The binder covered a stretch of surface on a TlpA family protein disulfide reductase from the Parcubacteria group. That surface was built mostly from loops, with a short piece of strand and parts of helices alongside, and it mixed exposed aromatic rings and small hydrophobic patches with charged side chains. The binder was a 70-residue minibinder that laid two helices against it. None of these binders was made or assayed, so the structures and binding effects are all computed.

Target sequence: MRRESTITLIIFGVILLAGAWYTWYVTTLKYTEAPAVSPAVNALTVAEGERSFTDLSGNQLSLTSHAGKVLIVNSWASWSPDSTRELKTLALLAQKYANKGVFVIAINRAEPGIVAKRFLDTIGIAEDVQLVLDPSDHYYRSIGGYTMPETVFYGVSGEITHQQHGALSLEQMVAYTESALLVAP

Starting binder: DEEEKRLRLESRLKMMATDQKMLEFMERLYREAKAAGASDEEIEEIRKAIELSEKNLAEVMEDYRKILAQ

Here is the predicted structure of the unmutated complex.
């Protein structure tokens, strides 16, 4: 066997072993089997994890501190073509449900705070939506997001009542909000 | 099983596409911020965002390979 062929076989073997080790690592140490989907409290707690979010003024916000309210949590990024329309639609939703047991949060996906703030200033978002930063991108990862935007509707007990992949019209947001309000604890 | 596996693979492909768009945006932002003479602090925050985007993309790619092997 030529020296080059032997080296090629050794390299191929190392790649296979590295793949096997990584597979084993992911399956055993990372413990990637998501917890069995369990009652509503776990869904919201898993999504938040051990981190709080930071609003644009630097104040901390916790999703779980809104127990007893319907939560509407949107994930957005300034590069997404739908962000302007979606954020404005969320503001209308928040105004419609002001003081009606609904809390609307828009989480920026891992953009630097100055980038997110500059975008929001450009489009002029109403104050009724709670705008927060997630520099670690933890929330979006925890909900298994794969579209931009993503919106999750939580019932009063923290259960997910709907997750929308992609943009929503105001009519759709209202429908899902009303459904979440009807779910008894 | 085969349907569930196919759906999981499709989900990961979409996640990779979304993560790739985020990475491309941050890389462009980095170049533009440097050219505009942005502060060292802003440049470092963008660099950290690039690093996170690279990590996230790599994790999704590996998860995709894991699902294929099942």
């Amino acid at each position: 066997m030529r020296r080059e062929s032997t080296i090629t076989l050794i390299i191929f073997g190392v790649i296979l072993l590295a793949g096997a080790w990584y597979t084993w690592y992911v399956t055993t140490l990372k413990y990637t089997e998501a917890p069995a989907v369990s009652p509503a409290v776990n869904a919201l707690t898993v999504a938040e994890g051990e981190r709080s979010f930071t609003d644009l003024s630097g104040n901390q916000l916790s999703l779980t501190s809104h127990a007893g309210k319907v939560l509407i949590v949107n994930s957005w990024a300034s590069w997404s073509p739908d962000s302007t329309r979606e954020l404005k639609t969320l503001a209308l939703l928040a105004q419609k449900y002001a003081n009606k047991g609904v809390f609307v949060i828009a989480i920026n996906r891992a953009e630097p705070g100055i980038v997110a703030k500059r975008f929001l200033d450009t489009i002029g978002i109403a104050e009724d939506v709670q705008l927060v930063l997630d520099p670690s991108d933890h929330y979006y990862r925890s909900i298994g997001g794969y579209t931009m935007p993503e919106t999750v509707f939580y019932g009063v007990s923290g259960e997910i009542t709907h997750q929308q992949h992609g943009a929503l019209s105001l009519e759709q947001m209202v429908a899902y909000t009303e459904s979440a309000l009807l779910v008894a604890p | 099983d085969e349907e569930e596996k196919r759906l999981r693979l499709e989900s990961r492909l979409k996640m990779m596409a979304t993560d790739q768009k985020m990475l491309e945006f941050m890389e462009r932002l980095y170049r533009e911020a440097k050219a505009a003479g942005a502060s060292d602090e802003e440049i470092e925050e963008i660099r950290k965002a690039i690093e996170l985007s690279e990590k996230n993309l790599a994790e999704v790619m590996e998860d995709y390979r894991k699902i294929l092997a099942q």

At the start, the binder's first helix set S11, K14 and M15 against the target's Y146, and T18, K21, M22 and F25 around the target's W79. Its D19 formed salt bridges with the target's R109 and R141, while M26 and L29 reached the target's P112 and V115, respectively. The second helix ran from the target's I114 and R118, past P112, to S136 and R141. Each mutant was built on the running best and compared with it.

The first mutant, I46L, was predicted to bind about on par with the running best. In the binder's second helix, I46 only grazed the target's P112, and leucine brushed both P112 and V115. Moving the branch point of a side chain so loosely engaged apparently mattered little, and the starting design stayed in place.

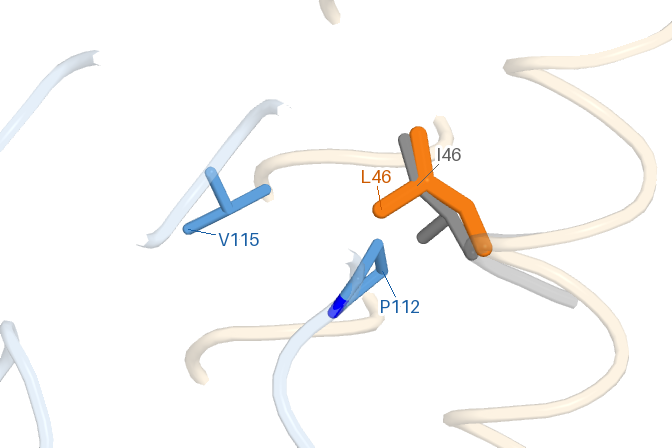
I46L beside the target's P112 and V115, with the old side chain in gray, the new one in orange and the target's residues in blue. Only one of the repeated predictions is pictured each time, with dashes for its possible hydrogen bonds; only those that persist from model to model count as bonds in the text.

Relative to the running best, A49R with L52S made a poorer binder in the prediction. Both sites lay in the second helix. Arginine kept the alanine's contact with the target's P112, reached P135 and hydrogen-bonded to the backbone of A110, but serine scarcely met the target's S136, where leucine had rested. The binder's E42 also lost its contact with the target's I114 and its salt bridge to R118, and the binder's D19 sat near the like-charged target residue D137. The new hydrogen bond seemingly could not offset these changes, and the pair was dropped.

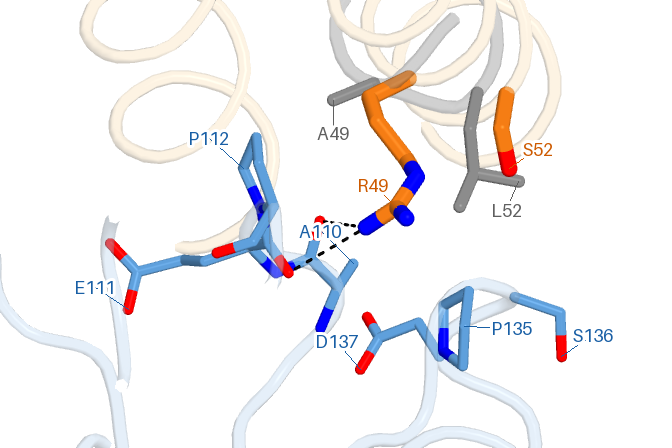
A49R and L52S with the target's A110, E111, P112, P135, S136 and D137.

Carrying F25Y and M26Y, the binder was expected to attach far less firmly. In the first helix, F25 had lain against the target's W79 and V115, and M26 against E111 and P112. The mutant could not be placed reliably on the target, so there were no new contacts to read. A rigid ring may have been hard to fit where flexible methionine had been, but this mutant could not separate the swaps. Neither was kept.

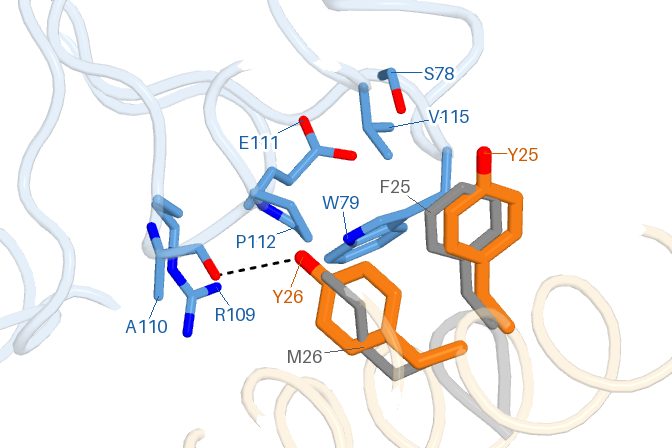
F25Y and M26Y with the target's S78, W79, R109, A110, E111, P112 and V115.

Swapped into the running best, D19N sharply impaired predicted binding. The binder's aspartate had paired with the target's R109 and R141, whereas asparagine offered only a hydrogen bond to R109. Smaller adjustments followed, with the binder's M15 meeting the target's R141 and its L52 sliding from S136 to P135. Asparagine is nearly the same size as aspartate but neutral, so this lone swap pointed to the negative charge as what the arginines needed. D19 was retained.

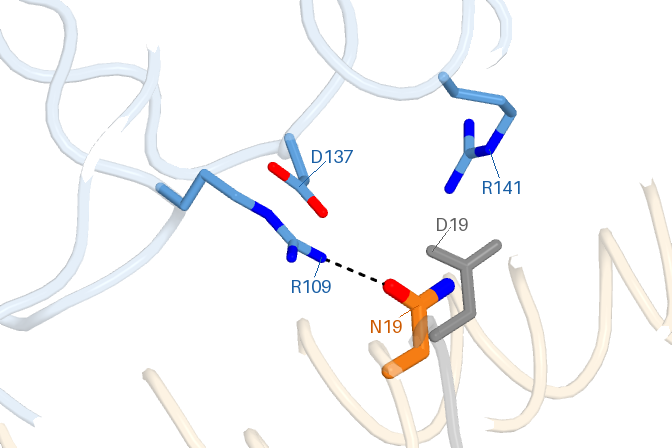
D19N with the target's R109, D137 and R141.

With D19F and K21Y in the binder, modelled binding went down steeply. Phenylalanine removed the carboxylate that faced the target's arginines, and tyrosine replaced a lysine that had lain along the target's W79. No dependable bound arrangement emerged. The lost charge could have been enough, given D19N, which left the effect of K21Y unknown. The running best was unchanged.

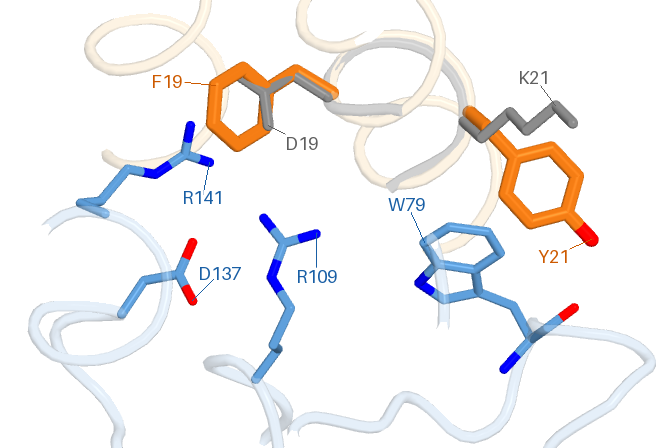
D19F and K21Y, laid onto the earlier design's pose, with the target's W79, R109, D137 and R141.

For F25Y with K66R, the computed binding outlook was neutral. The tyrosine stayed against the target's W79 and hydrogen-bonded to S78, but gave up the phenylalanine's contact with V115, plausibly an even trade. The binder's position 66, late in the second helix, had no lasting hold on the target with either side chain. The pair was not adopted, though the tolerance of tyrosine here cast suspicion on M26Y in the earlier double mutant.

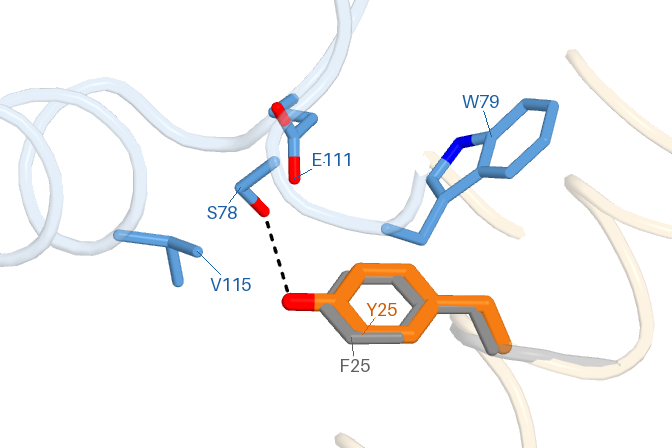
F25Y with the target's S78, W79, E111 and V115.

The E41K mutant was predicted to bind about as tightly as the running best. Neither glutamate nor lysine at this second-helix position engaged the target consistently, which probably explained why reversing the charge did so little. The binder's D19 again lay near the target's D137, with no evident cost. E41 stayed.

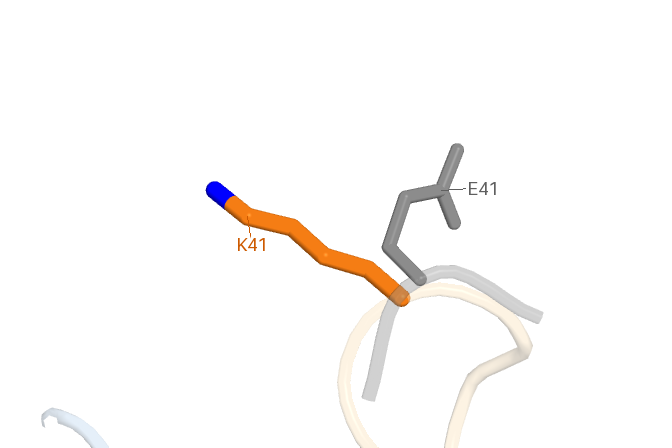
E41K, with no target residue close enough to be drawn.

Compared with the running best, F25Y with E62G gave a roughly equivalent binder in the model. Tyrosine once more lay against the target's W79, hydrogen-bonded to S78 and let go of V115. The binder's position 62 made no persistent contact before or after, and although glycine tends to weaken helices, no net penalty appeared. The starting design remained the running best.

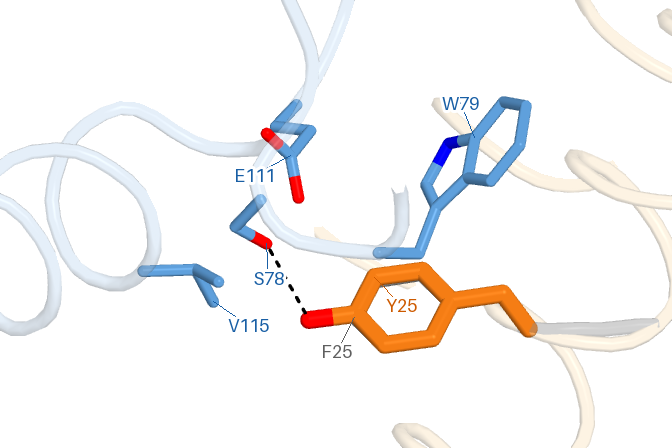
F25Y, with the old binder laid onto the new pose, beside the target's S78, W79, E111 and V115.

Carrying F25Y and L29K, the binder was predicted to hold the target more firmly. It settled into a shifted position, with Y25 resting against the target's S78 and W79 and K29 taking over the leucine's contact with V115. Lysine can lay its hydrocarbon stem on a hydrophobic patch while leaving its charge in water, which may have suited this spot. The earlier neutral results with F25Y suggested that L29K or the combination was responsible, though the contacts did not clearly explain the gain. This mutant became the running best.

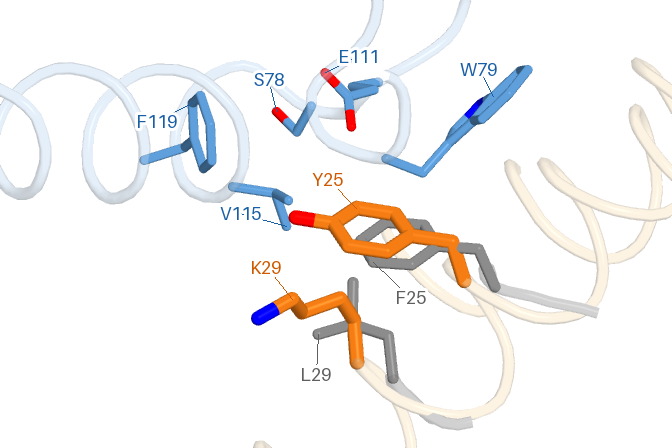
F25Y and L29K with the target's S78, W79, E111, V115 and F119.

Introduced together, K14I and Y25F greatly weakened computed binding. Isoleucine touched the target's Y146 as lysine had, and the restored phenylalanine returned to W79 and V115, leaving S78. The binder shifted again, and its T18 lost a contact with the target's T147. These modest changes did not account for so large a drop. Either the long lysine mattered at 14 or tyrosine had become important alongside K29, and possibly both, so K14 and Y25 were kept.

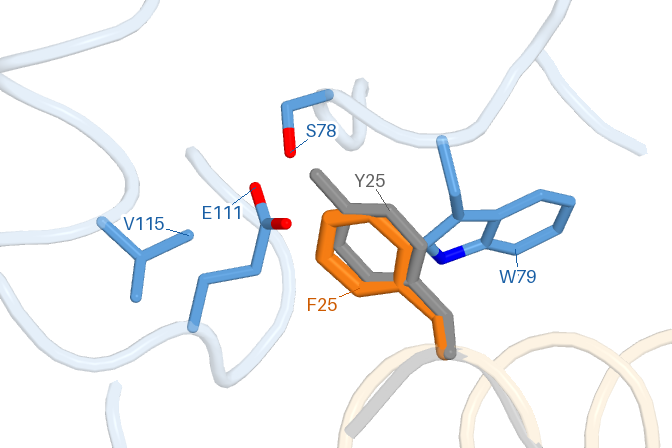
Y25F, with the old binder laid onto the new pose, beside the target's S78, W79, E111 and V115.

When M22H and E62A were made, predicted binding went up. In the middle of the first helix, M22 had leaned on the target's W79 and R109. Histidine nestled against W79 and A110, hydrogen-bonding to W79 and to the A110 backbone. As the binder moved, its T18 left the target's T147 and recovered a hydrogen bond to the Y146 backbone, and its N56 gained one to the target's D137. A compact ring able to satisfy nearby polar groups seemed the likelier cause, but A62, though clear of the target, might have helped by favoring the helix. Both swaps entered the running best.

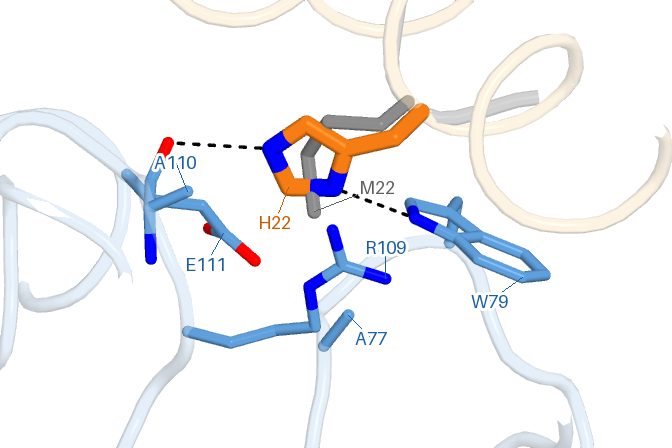
M22H with the target's A77, W79, R109, A110 and E111.

The predicted outlook for M26L was essentially unchanged binding. Methionine had rested on the target's P112, while leucine only skimmed P112 and A110. Meanwhile the binder's Y25 picked up the target's V115 and its I46 closed on P112, perhaps making up the difference. M26 stayed.

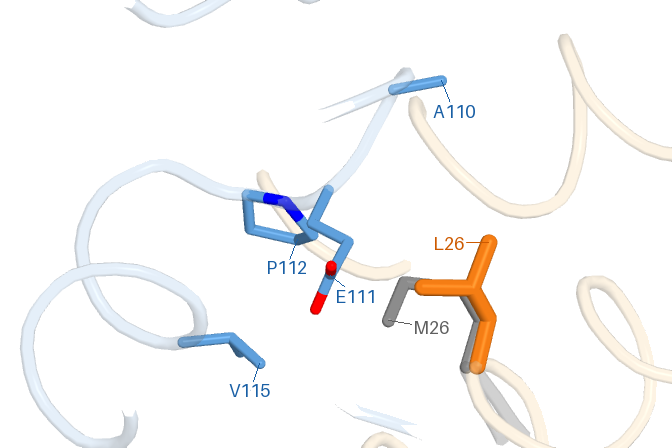
M26L with the target's A110, E111, P112 and V115.

The mutant with K21I and N56R was modelled as binding more loosely than the running best. Isoleucine preserved the contact with the target's W79. In the second helix, arginine exchanged the asparagine's hydrogen bond with the target's D137 for one with the S136 backbone, and lay against D137 and R141. Repulsion from R141 was a plausible cost, although K21I could also have contributed. Neither swap was carried forward.

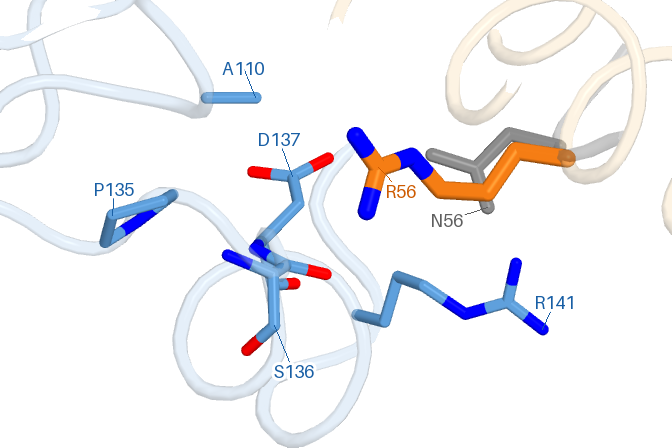
N56R with the target's A110, P135, S136, D137 and R141.

Relative to the running best, H22F with A49S made a much poorer binder by prediction. The complex no longer had a trustworthy arrangement from which to read contacts. Phenylalanine could not supply the histidine's hydrogen bonds to the target's W79 and A110, and serine put a hydroxyl where alanine had met the target's nonpolar P112. Either might have done the damage, and both were discarded.

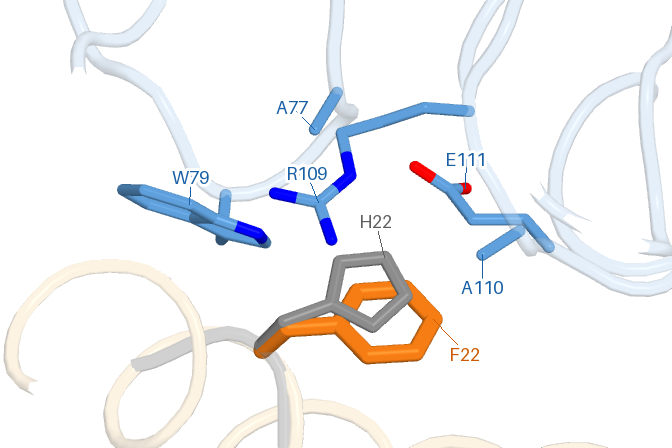
H22F, laid onto the earlier design's pose, with the target's A77, W79, R109, A110 and E111.

Carrying S11I, the binder was expected to attach more firmly. In the running best, this first-helix serine made only glancing contact with the target's Y146, whereas isoleucine sat snugly against it. With no other swap present, the gain belonged to this one, probably because a larger hydrophobic side chain covered more of the aromatic ring. It was kept.

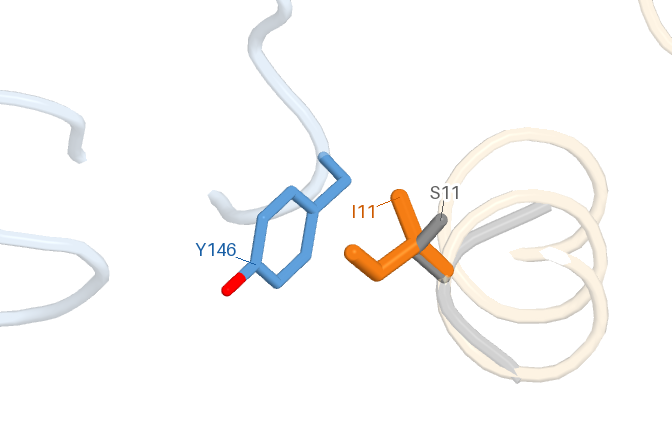
S11I with the target's Y146.

That mutant was the best design overall, combining S11I, M22H, F25Y, L29K and E62A. It was predicted to bind far better than the starting design, and its interface was modelled with confidence.

Final binder: DEEEKRLRLEIRLKMMATDQKHLEYMERKYREAKAAGASDEEIEEIRKAIELSEKNLAEVMADYRKILAQ

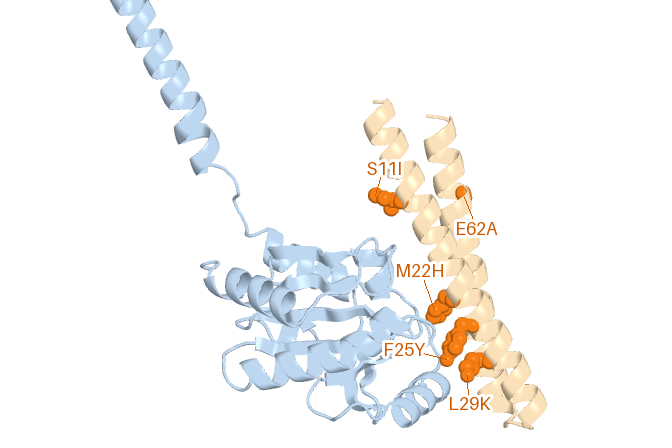
The whole final complex, with the target in pale blue, the binder in pale orange and the side chains that differ from the start as orange spheres.

The predictions favored, most clearly, a negative charge at binder position 19 facing the target's R109 and R141, and a hydrophobic side chain such as isoleucine at 11 against the target's Y146. On evidence from paired swaps, they also favored histidine at 22, hydrogen-bonded to the target's W79 and A110, and Y25 together with K29, spanning the target's S78, W79 and V115. Methionine and leucine served about equally at 26. The best design also kept K14 beside the target's Y146, T18 and K21 on W79, E42 paired with R118, small A49 on P112, L52 on S136, and neutral, polar N56 by D137 and R141.

The firmest thing to avoid was removing the charge at 19. Tyrosine at 26, phenylalanine at 22, isoleucine at 14, arginine or serine at 49, serine at 52 and arginine at 56 deserved caution, though each was predicted to weaken binding only in company with another swap. The changes tried at binder positions 41, 46 and 66 offered no predicted advantage.